# A minibinder on the surface of FlaR

The surface covered by the starting binder combines exposed hydrophobic side chains with a loop-lined patch rich in aromatic and charged residues. It belongs to the DNA topology modulation protein FlaR from Parvularcula marina. The binder has 73 residues and three helices. Every structure and binding effect here is computed, and none is measured.

Target sequence: MELHRIMIIGGAGAGKSTLARQIGERLSLPVIHLDAVFWQPGWVEPDRDTFNENVRRIIEDESWVIEGNYSATWPERAARADLIVFLDVSTGRRIYRAIHRSLTNYGKTRQDMAPGCVEKFDPAFIKWVADYRWRGRPKTLRLLEDPVVADKAFTLRNKDDVSNFLATLDRLGQ

Starting binder: QSESDYNPIELVRIEFTRLNLADRGLTGFTLDELLRIGRAVAAAIASEAEEPDEFADLDDTPEGFAEWKRRRQ

This is the structural model for those sequences.
């Protein structure tokens, strides 16, 4: 099995951006962070139809690791992907990681965002992260109910699952 | 080992203590701001399961968060 296109989804604080970079390094694949494609400098939102068309063009490329949720293009990404990764990290750990990032990166631009998108703390974000369990997680599980999607999906719940998955990729490259 | 949910208030206390004990420099947050974070975490955990129609279309993305905040104002 050759792995050319990998789709990564999961809640805020799940570690999608980090995993995407790790996979891209191991498989020599270009990494696309959809939040960086979406947000213009200074947190400026683009025209949504233009964004969706840009994503569809990226999906047509032969090789990629795409991380991000933006559900309007989930069907196209899932159809093109050789592998789908759902980072299904617990609510508590995702909150912890979101707080840790806020405490350590305050005022800095995130690597997975466009230039000028500076990390700001907003206490309401904690509630948003927590509510993924009721908002985003059920939508993701419904995507995975499609047997075609499920057949190429891996659900990773914790650090050990991620480590085992990456080790499997290393073995395939031998 | 199962990925168990942690008490978010305790996670904030642990991380704050770790940063201060490690002497890695100031977090950029005052004590009052950290207490506000802890209260927000407690409220988020205690919140009832709810899926309001007005939020059902939002993705778990920074764009979704920005729109969620706009709708709540």
């Amino acid at each position: 099995m050759e792995l050319h296109r990998i789709m990564i989804i999961g809640g805020a604080g799940a570690g999608k951006s980090t995993l995407a970079r790790q996979i891209g390094e191991r498989l020599s694949l270009p990494v696309i962070h959809l939040d960086a494609v979406f947000w213009q400098p200074g947190w400026v939102e683009p025209d949504r139809d233009t964004f969706n068309e840009n994503v569809r063009r990226i999906i047509e490329d032969e090789s990629w690791v795409i991380e991000g949720n933006y559900s309007a293009t989930w069907p196209e990404r899932a159809a093109r992907a050789d592998l789908i990764v759902f980072l299904d990290v617990s609510t508590g750990r995702r909150i912890y990681r979101a707080i840790h990032r806020s405490l350590t990166n305050y005022g800095k631009t995130r690597q997975d965002m466009a230039p000028g998108c500076v990390e700001k703390f907003d206490p309401a974000f904690i509630k948003w992260v927590a509510d993924y369990r009721w908002r985003g997680r059920p939508k993701t599980l419904r995507l995975l109910e499609d047997p075609v999607v499920a057949d190429k999906a891996f659900t990773l719940r914790n650090k050990d699952d991620v480590s085992n998955f990456l080790a499997t990729l290393d073995r395939l490259g031998q | 080992q199962s990925e168990s949910d942690y008490n978010p208030i305790e996670l904030v206390r642990i991380e704050f203590t770790r940063l201060n004990l490690a002497d890695r420099g100031l977090t950029g947050f005052t004590l009052d701001e950290l207490l506000r974070i802890g209260r927000a975490v407690a409220a988020a955990i205690a919140s009832e399961a709810e899926e309001p129609d007005e939020f059902a279309d939002l993705d778990d993305t920074p764009e979704g968060f920005a729109e969620w905040k706009r709708r709540r104002q």

Binder helices 1 and 2 begin against target Y96, I99, F121 and I126. A long loop follows, reaching target N69, S71 and R135, and helix 3 lies by target W39, F125 and W128. Each variant is compared with the baseline, the best design so far, and replacements always refer to the binder.

## Helix 2 and the long loop

Problem: Would you call P52A, in the long loop, a gain or a loss for binding?

Solution: A wash, by prediction. Proline has no lasting contact, while alanine rests against target D131 and W134, and binder S47 and A56 gain hydrogen bonds. The added contacts bring no clear benefit, and the baseline stays.

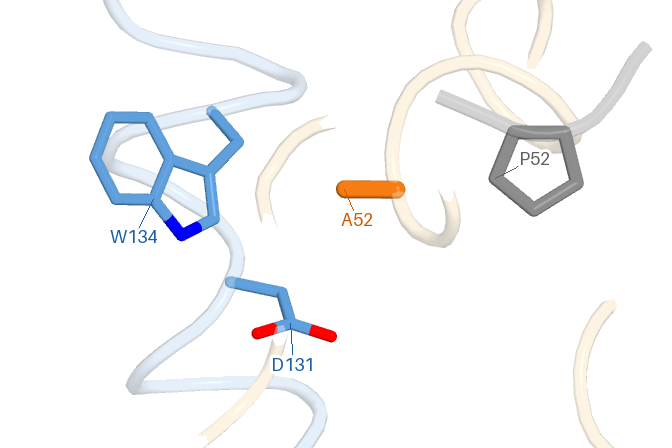
P52A beside target D131 and W134, with the old binder overlaid on the new pose, the old side chain gray, the new orange and target residues blue. Each close-up shows one of several predicted models, with close polar atoms joined by dashes; some don't hold up in repeat predictions, and the text doesn't count them.

Problem: Is R36L, in helix 2, a stronger or weaker binder than the baseline?

Solution: Neither; it is predicted to be about on par. Arginine holds no partner, whereas leucine meets target F121 and P123. The hydrophobic match looks sensible but earns no place in the baseline.

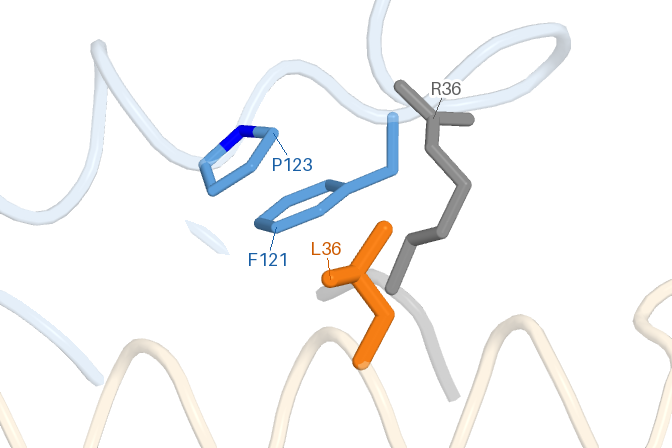
R36L with target F121 and P123.

Problem: What's the binding verdict on D60V, in the long loop?

Solution: Unfavorable, with much weaker predicted binding. Aspartate hydrogen-bonds to the backbone of target A12, forms a salt bridge with R135 and lies against Y132. With valine, no reliable complex emerges. This site probably needs the carboxylate, whose polar bonds valine cannot reproduce.

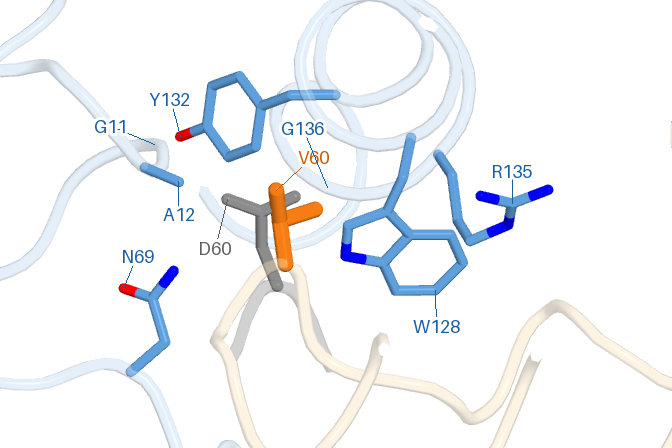
D60V among target residues including A12, N69, Y132 and R135.

Problem: Is E48K, in helix 2, a gain or a loss, in your view?

Solution: Seemingly neither, in the model. Both side chains only graze target W134, which may be why reversing the charge matters so little. Binder F29 loses target F121, and the baseline stands.

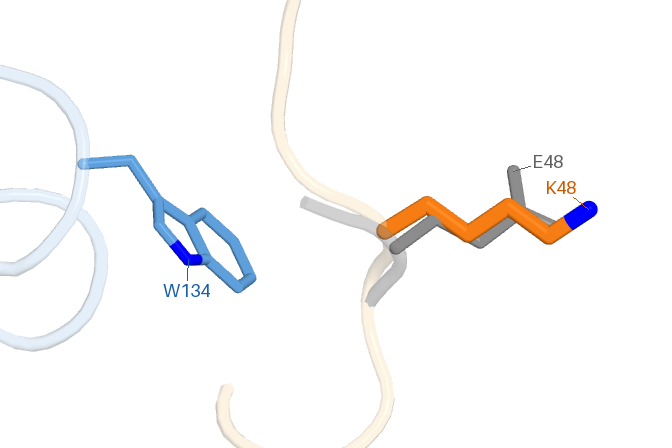
E48K near target W134.

## The N-terminus and the edges of helix 2

Problem: Does E3S+E48K, which also alters the N-terminal tail, bind more strongly or more weakly than the baseline?

Solution: About equally, by prediction. Serine gives up the salt bridge from E3 to target R93, and K48 still just brushes W134. Since E48K alone is also neutral, that bridge appears dispensable. Neither replacement is kept.

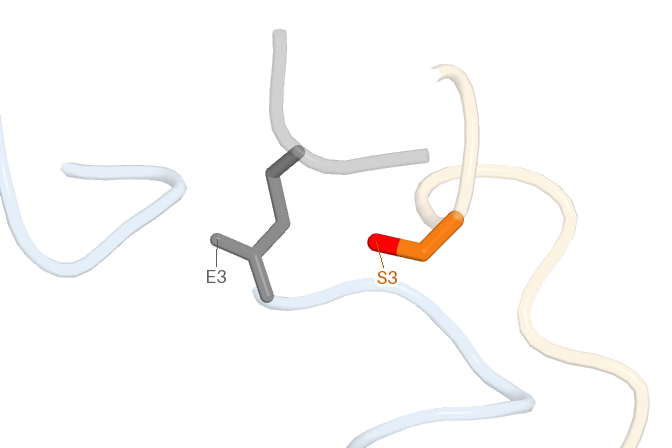
E3S, with the old binder overlaid on the new pose and no target residue close enough to draw.

Problem: What's the verdict on E50K+P52A, both just after helix 2?

Solution: Favorable, with stronger predicted binding. Position 50 loses its faint touch on target W134, while A52 settles against that ring. Elsewhere, binder L26 and A40 gain target L103 and P123, and S47 bonds to K127. P52A alone is neutral, so E50K presumably contributes, by itself or in combination, though the lysine has no contact to explain how. This variant becomes the baseline.

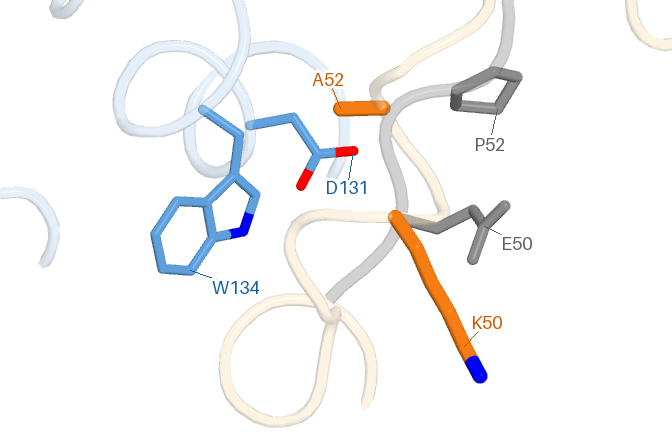
E50K+P52A with target D131 and W134, the old binder overlaid on the new pose.

## Across the three helices

Problem: Would you judge L19D+A44G, in helices 1 and 2, a gain or a loss?

Solution: A predicted loss. L19 leans on target Y96, but aspartate finds no partner. A44 contacts target I126 and bonds through its backbone to R133, whereas glycine merely skims K127. Both replacements remove nonpolar surface, and glycine can loosen a helix, so either could be responsible.

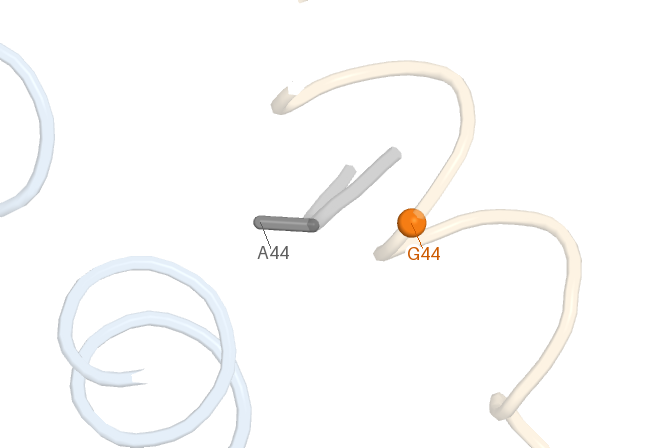
A44G, with the old binder overlaid on the new pose and no target residue within drawing range.

Problem: Is A49I+K69E, in the long loop and helix 3, stronger or weaker than the baseline?

Solution: Far weaker, by prediction, with no dependable pose. In the baseline, A49 sits on target W134 and K69 pairs with target D122. Isoleucine may crowd the first site, and glutamate may repel the second, but the pair cannot tell us which matters.

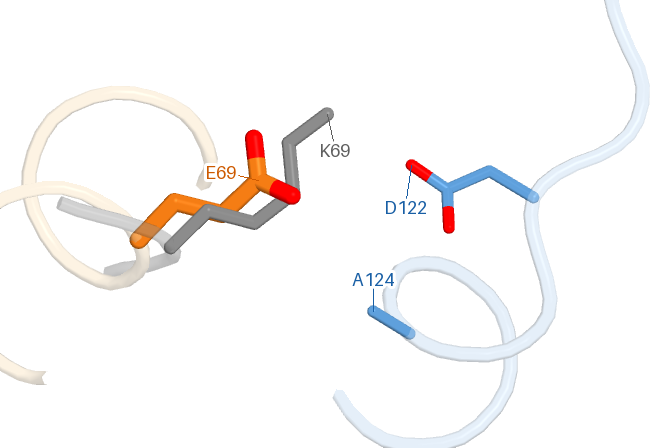
K69E with target D122 and A124.

Problem: What's the binding verdict on E63D, in helix 3?

Solution: Indifferent, with no real change predicted. The shorter acid retains target F38 and the salt bridge to R48, adds W39, and no longer sits close to the like-charged E45. Binder L26 and I37 lose contacts elsewhere, and the baseline keeps glutamate.

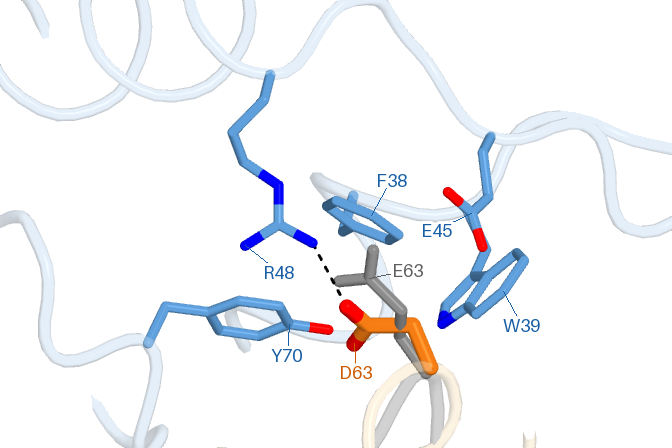
E63D with target residues including F38, W39, E45 and R48.

Problem: Is S47A, in helix 2, a gain or a loss?

Solution: A large predicted loss. Serine hydrogen-bonds to target K127 and D131, and the alanine variant has no trustworthy pose. Only a hydroxyl is removed, which suggests that those bonds help hold this arrangement together.

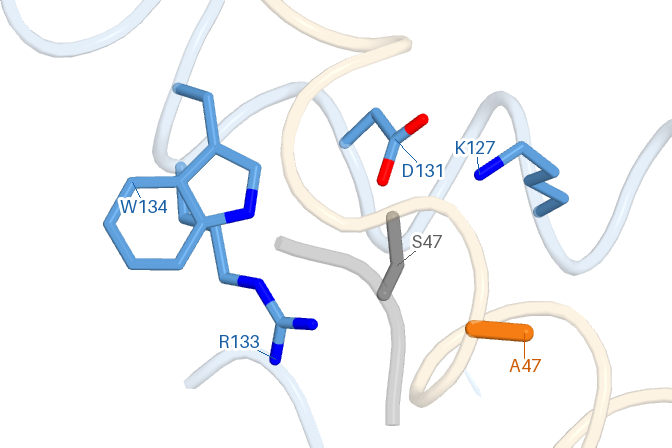
S47A overlaid on the earlier design's pose, with target K127, D131, R133 and W134.

Problem: Is R39K, also in helix 2, a stronger or weaker binder than the baseline?

Solution: It is expected to be about level. Neither side chain engages the target consistently, and the positive charge is preserved. Arginine stays.

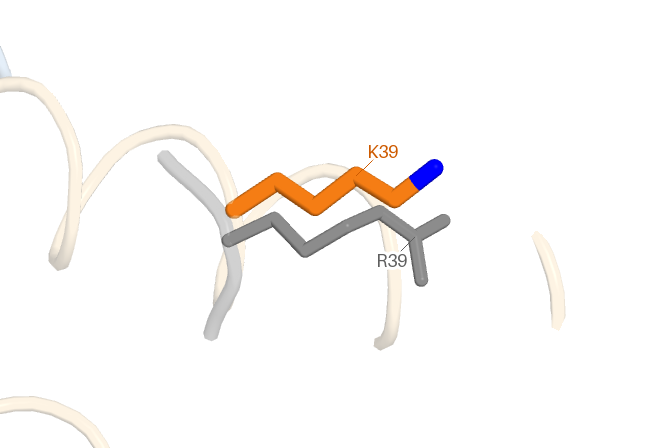
R39K, with no target residue near enough to draw.

Problem: What's the verdict on A49M+E63A, in the long loop and helix 3?

Solution: Unfavorable, with much weaker predicted binding and no credible complex. The variant enlarges the alanine on target W134 and removes the side chain that reaches target F38 and R48. Both variants that enlarge A49 fare badly, so crowding is a suspect, but each carries a second replacement.

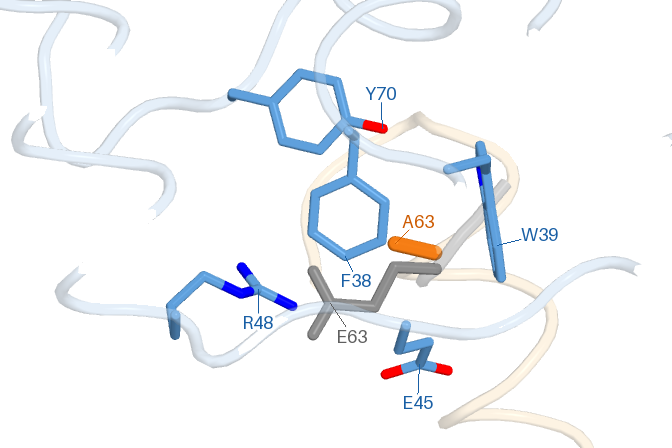
E63A with target residues including F38, W39, E45 and R48.

## The faces of helices 1 and 2

Problem: Would you call L19I, in helix 1, a gain or a loss?

Solution: A large predicted gain, and the new baseline. The pose shifts: leucine lies on target Y96, but isoleucine lies on N164 and A167 in the target's C-terminal helix. Binder I9 and L11 gain target K152 and L172, and E3 pairs with R171, while binder L26 and F29 leave target L103. The benefit probably comes from this broad resettling, although the contacts do not explain why moving one methyl branch prompts it.

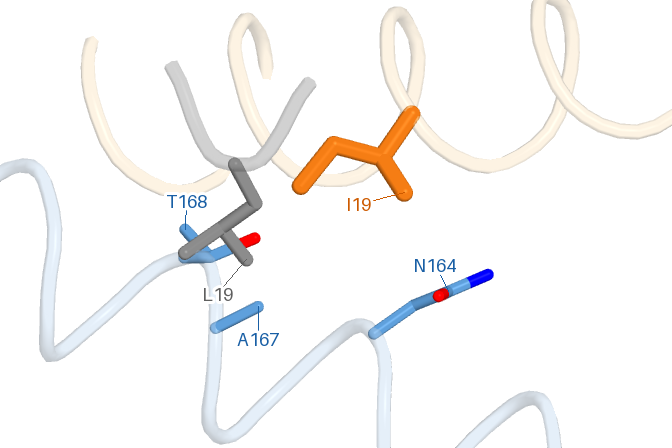
L19I with target N164, A167 and T168, the old binder overlaid on the new pose.

Problem: Is V41R, in helix 2, stronger or weaker than this baseline?

Solution: Stronger, by prediction. Valine has no steady partner in the shifted pose, and arginine comes close to target R157. Like charges should repel, so the contacts do not account for the improvement. V41R is carried forward.

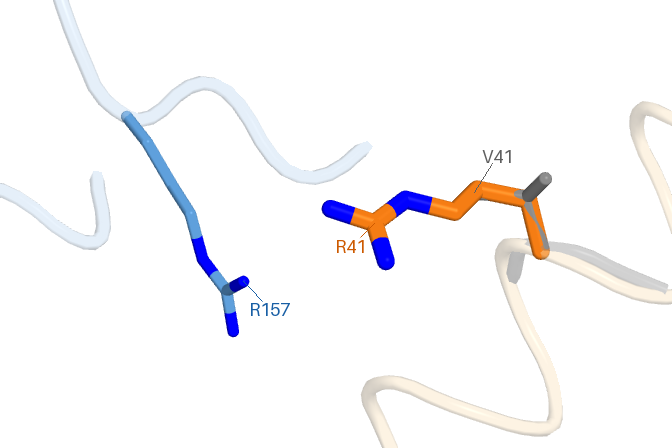
V41R beside target R157.

Problem: What's the binding verdict on E48Q, further along helix 2?

Solution: Indifferent, as modelled. E48 now forms salt bridges with target R137 and R157 but sits near the acidic D88. Glutamine keeps a hydrogen bond to R137. Lost attraction and relieved repulsion may cancel, and glutamate remains.

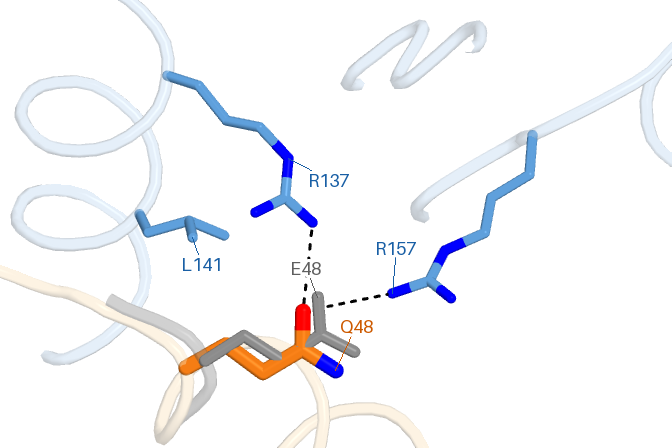
E48Q with target R137, L141 and R157.

## Helix 3

Problem: Is F65Y a gain or a loss, in your view?

Solution: Seemingly a wash, in the prediction. Both rings nestle against target A124, F125 and W128. Tyrosine adds hydrogen bonds to D122 and the F125 backbone, perhaps only repaying the cost of taking its hydroxyl out of water. The baseline keeps phenylalanine.

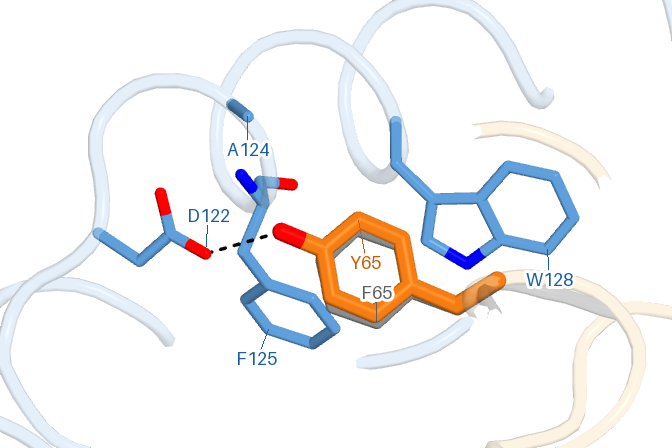
F65Y with target D122, A124, F125 and W128.

Problem: Is E63M a stronger or weaker binder than the baseline?

Solution: Neither; predicted binding is about the same. Methionine loses the salt bridge to target R48 and the touch on W39, but keeps F38 and lies against E45 without repelling it. An acid therefore seems optional here. The replacement is not kept.

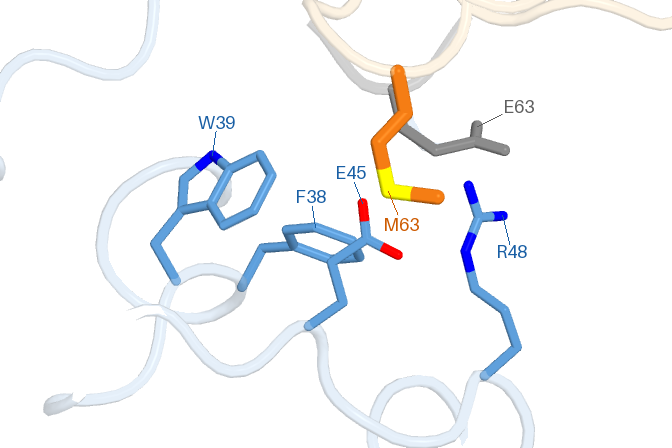
E63M with target F38, W39, E45 and R48.

## The whole interface

The best design carries L19I+V41R+E50K+P52A and is predicted to bind far better than the start, in a confidently modelled complex.

Final binder: QSESDYNPIELVRIEFTRINLADRGLTGFTLDELLRIGRARAAAIASEAKEADEFADLDDTPEGFAEWKRRRQ

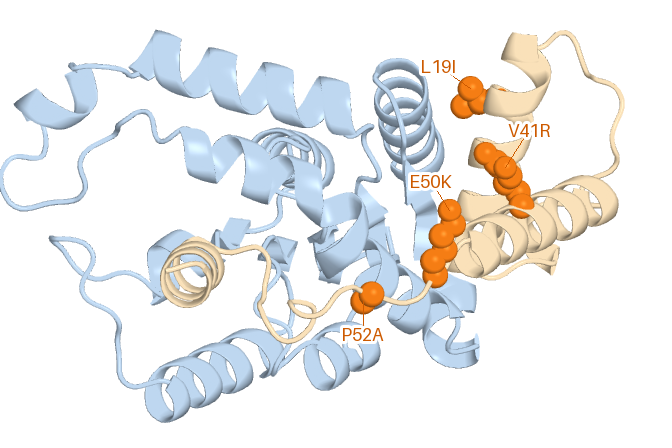
The final complex, with the target pale blue, the binder pale orange and side chains that differ from the start as orange spheres.

The predictions favor an anchor in the long loop and helix 3, which holds its place through the shift. Its best-supported feature is binder D60, a carboxylate facing target R135 and the A12 backbone. Beside it, binder D59 bonds to target S71 and K139, and the aromatic F65 and W68 cover target W128. Position 65 accepts phenylalanine or tyrosine, and position 63 accepts either acid or methionine.

On helix 1, they favor isoleucine at 19, with binder I9, L11, V12 and F16 on the hydrophobic patch formed by target L83, F154, F165 and L172. These neighbors are supported by modelled contacts alone. Arginine at 41 and the K50 and A52 pair are also favored, for less clear reasons.

They argue against valine at 60, against L19D+A44G and, at least in the earlier pose, against removing the S47 hydroxyl. Enlarging A49 and making position 69 acidic beside target D122 both call for caution, though neither is tested alone.